Mutants of a nanobody against a LysR family transcriptional regulator

The target is a LysR family transcriptional regulator from Sphingobium, possibly a single domain of it, and the binder is a nanobody. Every structure and every binding outcome below is computed, read from predicted models of the complex; nothing was measured.

Target sequence: MQLLHDFRPNYFGDAMRKKVPEAPNPRPPIRQFNAGWLESFLKVAETRHFTQASEALGWHRSNVKRDIMALEKWLGRVLFYDHVSLRLTDDGKIFQSDAVKMLDLLKQSRAPIRTPAK

Starting binder, the first reference: QVQLQESGGGLVQAGGSLRLSCAASGRTSSIKIVGWFRKAPGKEREFVAAILWSSGSTYYADSVKGRFAFSRDNAKNTVYLQMNSLKPEDTAVYYCVARSSLGFGLVSENKYKYWGQGTQVTVSS

Folding the sequences together gives this model.
Amino acid sequence: MQLLHDFRPNYFGDAMRKKVPEAPNPRPPIRQFNAGWLESFLKVAETRHFTQASEALGWHRSNVKRDIMALEKWLGRVLFYDHVSLRLTDDGKIFQSDAVKMLDLLKQSRAPIRTPAK
Amino acid sequence: QVQLQESGGGLVQAGGSLRLSCAASGRTSSIKIVGWFRKAPGKEREFVAAILWSSGSTYYADSVKGRFAFSRDNAKNTVYLQMNSLKPEDTAVYYCVARSSLGFGLVSENKYKYWGQGTQVTVSS
């Protein structure tokens, strides 16, 4: 771990130390989004238990946790207050509704073409 | 290393307001979440509020929602906790905290590497 000298004129630095206009952090590109993150998030939100979510998905707990962390980073939002109770933040509740819609649209797009009547 | 310096604590009557400030110095470019915890007499230390640095999104404990507002001054390495409609149960030492990890969960104090020394807020009835 590199020691940061207290005397480091620029390094924090960037916009925050200098008198520069406020700028929002850039959001990650949409191409970095992974729809699999939605499945992990929704299952954890539904079960409120990492072990139960892992078992329901058939994935290791570490994969489920990694997906949620990646999702939070991509969104720029925190979805859970804590990892024991797994209580959703207000952002988590809002995104839960959005995530259901996104996943439903993806599933609808993969549905078989409607079979004509005989 | 990151150093956090709180200010703005004090004595206020119930229903009053205070604004806490927290100035960060040192190696702050790695900080992802800044927050506030408080320790009241006879109670465990508890989460109050957090701000996610990348987006400016704010999160609050239920006991303070609608009364406290967390903000930041992008021109300085300073965040503020505006505390309105203060109640005697808000009496506590308030700690500014910071972490460089994003991992989910805001309320686990062991995730926060950096802690200020604390500032006393006392709300008289």

The first mutant has tyrosine in place of Leu106. This leucine sits in the binder's CDR3, where it packs on the target's Val78 and Tyr81 and pairs backbone to backbone with Tyr81. The mutant is predicted to be a much weaker binder than the reference, which stays as it was. Tyr106 finds no well-defined place against the target in the model. The likely reason is size: a bulky ring with a polar end probably doesn't fit where a compact, greasy leucine does.

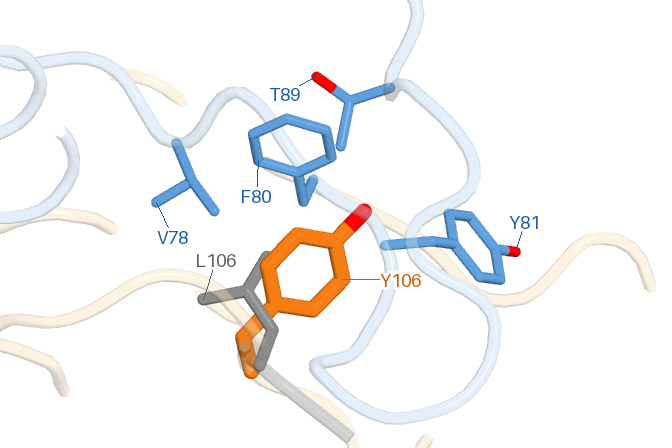
Tyrosine in place of Leu106, with the old side chain in gray, the new one in orange and the target's Val78, Phe80, Tyr81 and Thr89 in blue. Each close-up shows one of several predicted models, with close polar atoms joined by dashes; the discussion ignores those that don't recur across predictions.

The next mutant combines two swaps, aspartate in place of Ser54 and phenylalanine in place of Leu102. Ser54, in CDR2, makes a hydrogen bond through its backbone to the target's Asn25. Leu102, in CDR3, packs on the target's Lys73 alone. Placed in the reference together, the swaps are predicted to shift binding favorably, and both are carried forward. Asp54 keeps the bond to Asn25, while Phe102 spreads over the target's Glu72, Lys73, Gly76 and Arg77. The pose also shifts, and the binder's Gly105 now pairs with the backbone of Tyr81. The broader aromatic surface probably helps, though the two swaps can't be separated here.

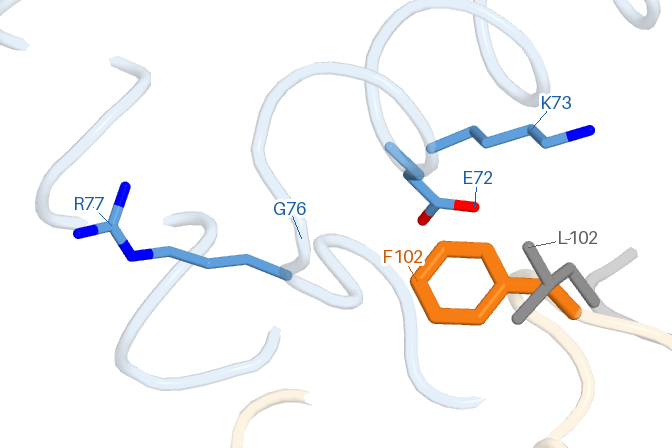
Phenylalanine in place of Leu102, with the old binder laid onto the new pose and the target's Glu72, Lys73, Gly76 and Arg77 drawn.

Position 102 comes up again, now with glutamate in place of Phe102, the ring that lies across Glu72, Lys73, Gly76 and Arg77. Swapping in glutamate is predicted to leave a weaker binder, so the reference keeps its phenylalanine. Glu102 only grazes Lys73, despite the opposite charge. Ser55 and Ser57 of the binder pick up contacts with the target's Gly76, but these don't seem to make up for the lost aromatic surface.

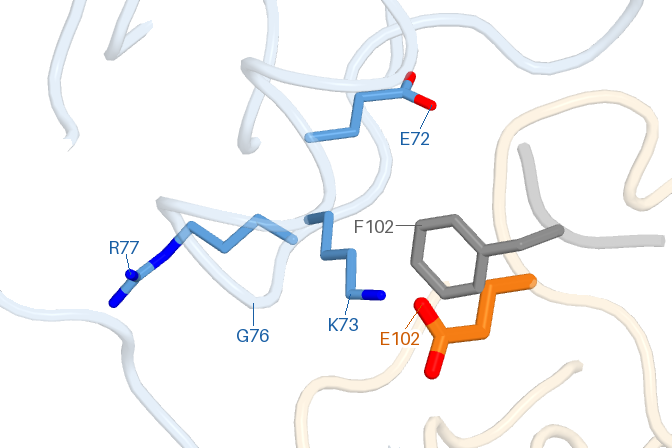
Glutamate in place of Phe102, with the target's Glu72, Lys73, Gly76 and Arg77 drawn.

Another double mutant has glutamate in place of Asp54 and methionine in place of Val107. Asp54 holds the target's Asn25 through its backbone; Val107, in CDR3, pairs with the backbone of Tyr81 and packs on Tyr81 and Asp82. If both swaps were made, predicted binding would probably be about the same, and neither is adopted. Met107 keeps all of the valine's contacts, as might be expected of another hydrophobic side chain. Glu54 loses the hydrogen bond to Asn25 and the pose shifts, at no clear cost.

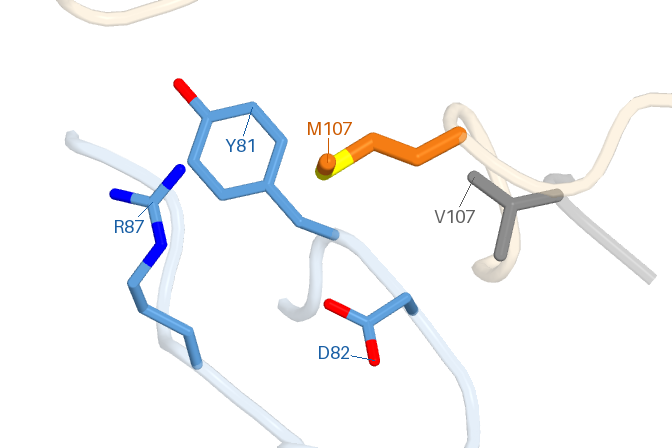
Methionine in place of Val107, with the target's Tyr81, Asp82 and Arg87 drawn.

The next swap is tyrosine in place of Leu52, a CDR2 residue that packs on the target's Arg77 and Val78. This mutant is predicted to be much the weaker binder, and the reference stands. The model can't settle Tyr52 into a convincing position. As at position 106, the larger and more polar side chain is probably a poor fit for a spot that holds leucine.

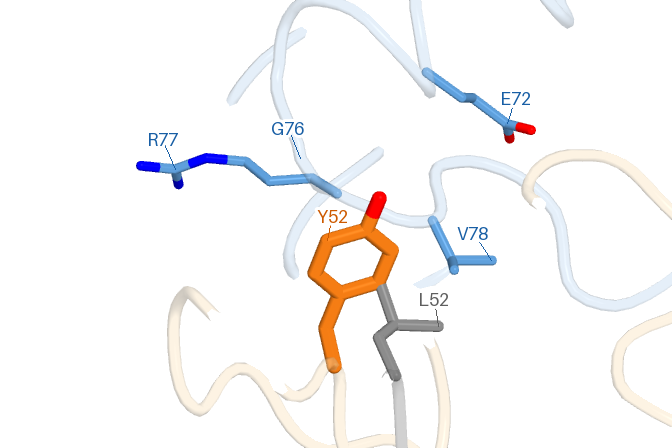
Tyrosine in place of Leu52, with the target's Glu72, Gly76, Arg77 and Val78 drawn.

Then comes threonine in place of Asp54, the residue whose backbone bonds to the target's Asn25. In the reference, this swap is predicted to shift binding unfavorably, and it is dropped. Thr54 has only a faint contact with Asn25, the pose moves, and Gly105 no longer pairs with Tyr81. Glutamate also lost the Asn25 bond, without a clear penalty, so that loss alone is a doubtful explanation. Losing the negative charge may matter, but the contacts show no partner for it.

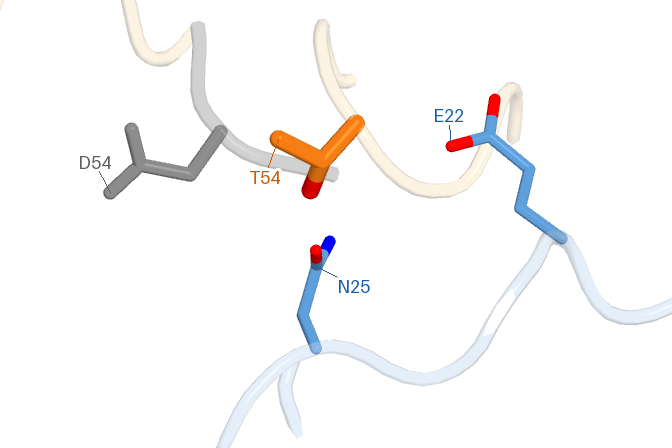
Threonine in place of Asp54, with the target's Glu22 and Asn25 drawn.

Two CDR2 swaps follow together, alanine in place of Ser55 and phenylalanine in place of Tyr59. Ser55 has slight contact with the target's Gly76. Tyr59 does far more: its side chain hydrogen-bonds to the backbone of Val78 and to Asp91, and it packs on Val78, Thr89 and Asp91. Swapping in both is predicted to leave a much weaker binder, and the reference is kept. Neither new residue is placed with confidence. Phenylalanine lacks the hydroxyl that tyrosine uses for hydrogen bonding, which is a plausible cause, though alanine may contribute.

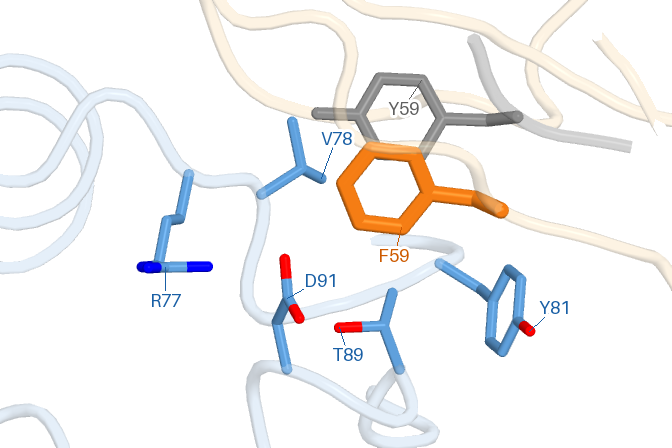
Phenylalanine in place of Tyr59, with the target's Arg77, Val78, Tyr81, Thr89 and Asp91 drawn.

At the far end of the CDR3 contact, asparagine goes in place of Ser108, which just brushes the target's Asp82 and His83. If this swap were made, predicted binding would probably be improved, and Asn108 joins the reference. It hydrogen-bonds to both Asp82 and His83 and packs on His83. The longer, polar side chain probably reaches partners that serine can't.

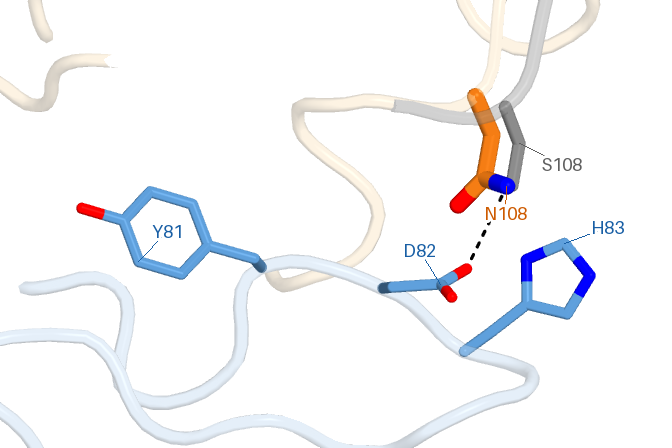
Asparagine in place of Ser108, with the target's Tyr81, Asp82 and His83 drawn.

The next mutant has leucine in place of Phe102, so the ring over Glu72, Lys73, Gly76 and Arg77 is replaced by the residue the binder started with. It is predicted to be much weaker than the reference, which keeps Phe102. Leu102 packs only on Lys73, and Asn108 loses its hydrogen bond to Asp82. The smaller side chain probably covers too little of the target's surface.

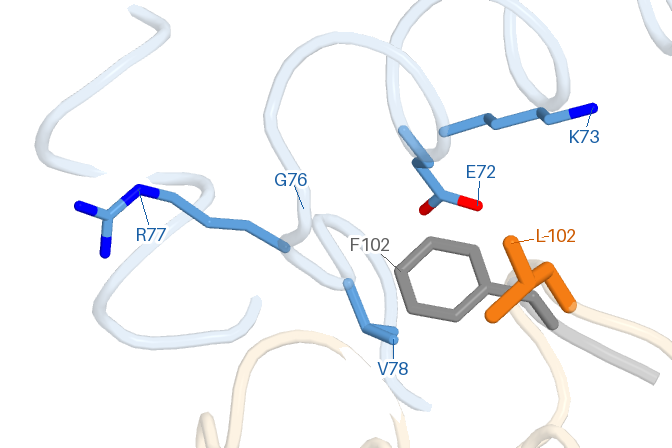
Leucine in place of Phe102, with the target's Glu72, Lys73, Gly76, Arg77 and Val78 drawn.

In CDR1, valine goes in place of Ile33, which has only a light contact with the target's Val78. Placed in the reference, this small swap is predicted to shift binding strongly in the unfavorable direction, and it isn't kept. Val33 has no steady contact, and the pose moves: Phe102 leaves Arg77, Leu106 leaves Tyr81, and Asn108 loses its bond to Asp82. The slightly smaller side chain may support the binding pose less well, but the direct contacts at 33 don't explain so large an effect.

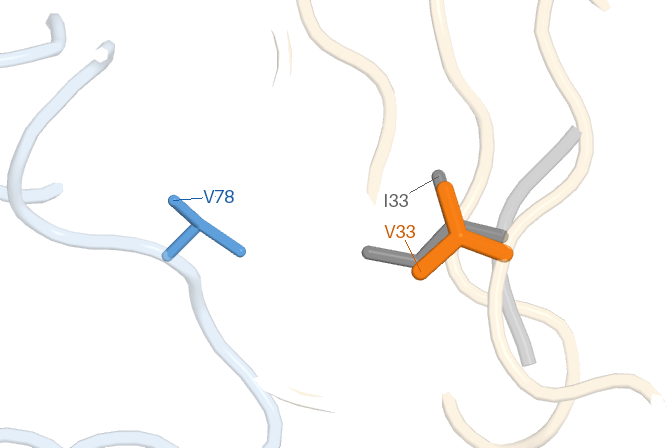
Valine in place of Ile33, with the target's Val78 drawn.

Aspartate in place of Ser55 and glycine in place of Val107 are tried as a pair. Ser55 grazes the target's Gly76, while Val107 pairs with Tyr81 and packs on Tyr81 and Asp82. Swapping in both is predicted to leave a much weaker binder, so neither is adopted. Asp55 still only grazes Gly76. Gly107 keeps the backbone pairing but, having no side chain, loses the packing, which is a likely part of the cost. Leu52 also leaves Arg77, and Asn108 loses Asp82.

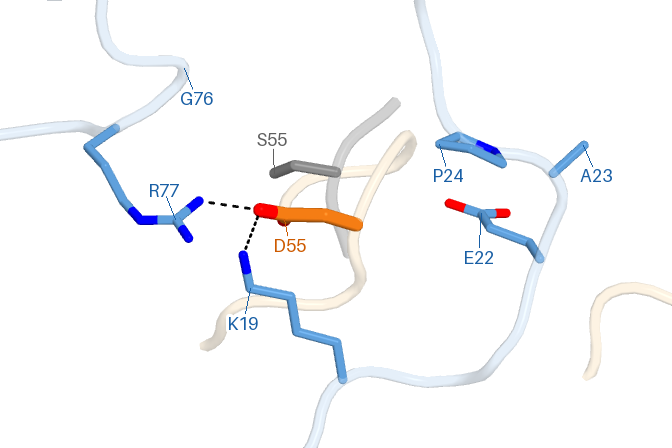
Aspartate in place of Ser55, with the target's Lys19, Glu22, Ala23, Pro24, Gly76 and Arg77 drawn.

Phenylalanine in place of Gly103 puts a large ring in CDR3, where the glycine makes slight contact with the target's Glu72 and Val78. If this swap were made, predicted binding would probably be compromised, and the reference stays unchanged. Phe103 packs on the target's Met69, but Phe102 loses Gly76 and Arg77, and Asn108 loses its bond to Asp82. The added bulk probably disturbs its neighbors more than its own contact repays.

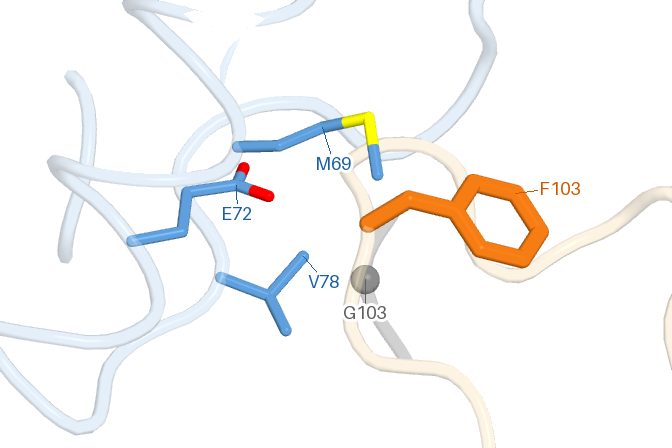
Phenylalanine in place of Gly103, with the target's Met69, Glu72 and Val78 drawn.

The next mutant has leucine in place of both Ser55, which grazes Gly76, and Phe102, with its broad contact across Glu72, Lys73, Gly76 and Arg77. It is predicted to be a much weaker binder than the reference, and both swaps are dropped. Leu55 does pack on Gly76, but Leu102 again reaches only Lys73, Leu52 loses Arg77 and Val78, and Asn108 loses Asp82. Leucine at 102 was already much weaker by itself, and extra grease at 55 doesn't appear to rescue it.

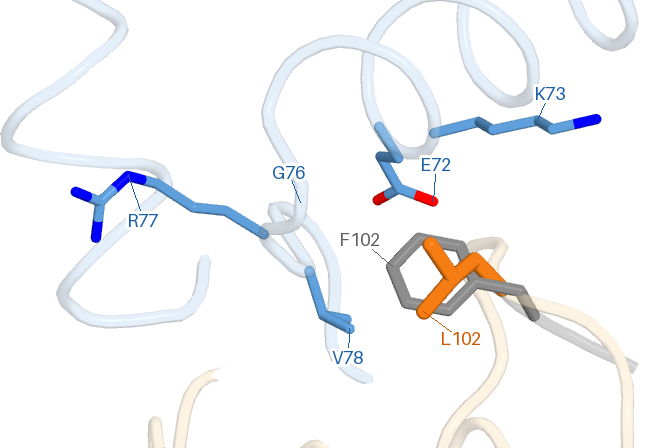
Leucine in place of Phe102, from the mutant that also changes Ser55, with the target's Glu72, Lys73, Gly76, Arg77 and Val78 drawn.

Proline in place of Leu106 and tyrosine in place of Val107 alter neighbors that both pair with the backbone of Tyr81. Leu106 also packs on Val78 and Tyr81, and Val107 on Tyr81 and Asp82. Together the swaps are predicted to shift binding strongly in the unfavorable direction, and the reference is retained. Pro106 touches only Val78, Tyr107 packs only on Tyr81, and both backbone pairings vanish. The pose shifts, and the binder's Phe47 and Tyr60 lose Tyr81 as well. Proline is poorly suited to backbone pairing, a likely factor, though the pair can't be untangled.

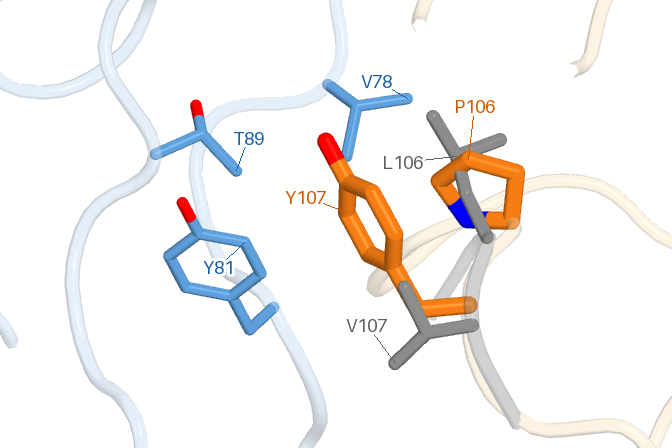
Tyrosine in place of Val107 and proline in place of Leu106, with the old binder laid onto the new pose and the target's Val78, Tyr81 and Thr89 drawn.

Next, serine goes in place of Tyr59 and tryptophan in place of Gly103. Tyr59 bonds to Asp91 and the backbone of Val78 and packs on Val78, Thr89 and Asp91; Gly103 lightly touches Glu72 and Val78. Swapping in both is predicted to leave a much weaker binder, and neither is carried on. Ser59 barely meets Tyr81 and Thr89, Trp103 packs on Met69, and Asn108 loses its bonds to Asp82 and His83. Serine is probably too small to replace tyrosine's contacts, though tryptophan's bulk may also hurt.

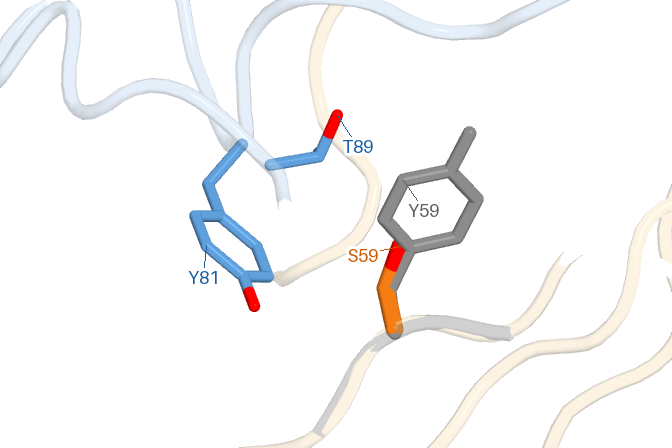
Serine in place of Tyr59, with the old binder laid onto the new pose and the target's Tyr81 and Thr89 drawn.

Arginine in place of Ser57 and methionine in place of Phe104 come as another pair. Ser57, in CDR2, has slight contact with the target's Asp91. Phe104, in CDR3, packs on Phe50, Lys65, Ile68, Met69, Glu72, Phe80 and His83, and its backbone bonds to Glu72. If both swaps were made, predicted binding would probably be improved, and both enter the reference. Arg57 forms salt bridges with Glu22 and Asp91, although it also lies near the like-charged Arg77. Met104 keeps Phe50, Ile68, Phe80, His83 and the backbone bond. The new charge pairing is a likely source of the gain, but methionine's share is unknown.

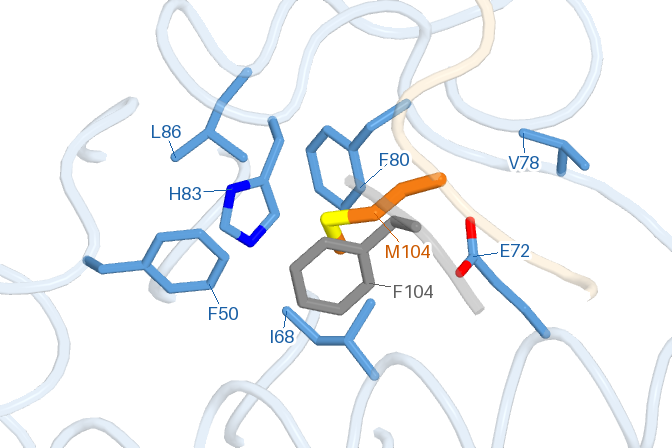
Methionine in place of Phe104, with the target's Phe50, Ile68, Glu72, Val78, Phe80, His83 and Leu86 drawn.

The last mutant has glutamate in place of Ser55, which in the current reference packs on the target's Glu22. It is predicted to be neither clearly stronger nor clearly weaker, and the reference keeps its serine. Glu55 packs on Gly76 instead, perhaps because its charge repels that of Glu22. Leu52 regains Arg77 while Arg57 loses its packing on Asp91, so the small changes may roughly cancel.

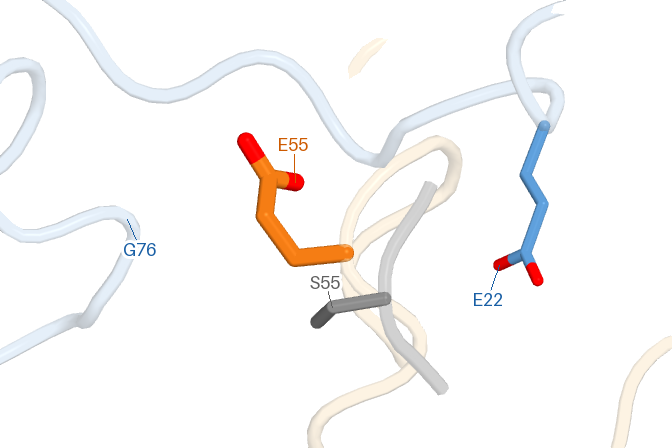
Glutamate in place of Ser55, with the target's Glu22 and Gly76 drawn.

The best design overall is therefore the reference carrying Asp54, Arg57, Phe102, Met104 and Asn108. It is predicted to bind much better than the starting binder, through an interface modelled with confidence.

Final binder: QVQLQESGGGLVQAGGSLRLSCAASGRTSSIKIVGWFRKAPGKEREFVAAILWDSGRTYYADSVKGRFAFSRDNAKNTVYLQMNSLKPEDTAVYYCVARSSFGMGLVNENKYKYWGQGTQVTVSS

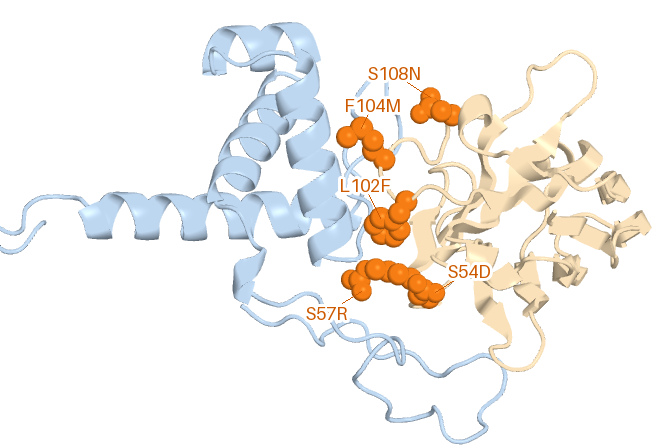
The whole final complex, with the target in pale blue, the binder in pale orange and the side chains that differ from the start as orange spheres.

What the predictions favor against this target is a CDR3 that lays hydrophobic side chains along it while pairing with the backbone around Tyr81. Position 102 has the clearest lesson: it wants a large aromatic ring over Glu72, Lys73, Gly76 and Arg77, since both leucine and glutamate do worse. Position 106 wants leucine; tyrosine fails there, and proline fails alongside a second change. Position 104 needs a hydrophobic side chain among Phe50, Ile68, Phe80 and His83, and either phenylalanine or methionine can serve. At 107, valine is a sound choice and methionine appears tolerated, while glycine and tyrosine appear only in losing pairs. Asparagine suits 108, where it can bond to Asp82 and His83.

In CDR2, leucine is favored over tyrosine at 52, and tyrosine at 59 looks valuable for its bonds to Asp91 and Val78, though both of its replacements were tested with other swaps. Arginine at 57 offers charge pairing with Glu22 and Asp91, a promising feature not tested apart from Met104. An acidic residue seems preferable to threonine at 54, for reasons the contacts leave open. Position 55 looks more forgiving, at least of glutamate.

The things to avoid are bulk at Gly103, trimming Ile33, and anything that breaks the backbone pairing with Tyr81. The framework salt bridges, from the binder's Asp62 to the target's Arg87 and from its Lys65 to Asp90, were never varied, so keeping them is sensible but untested.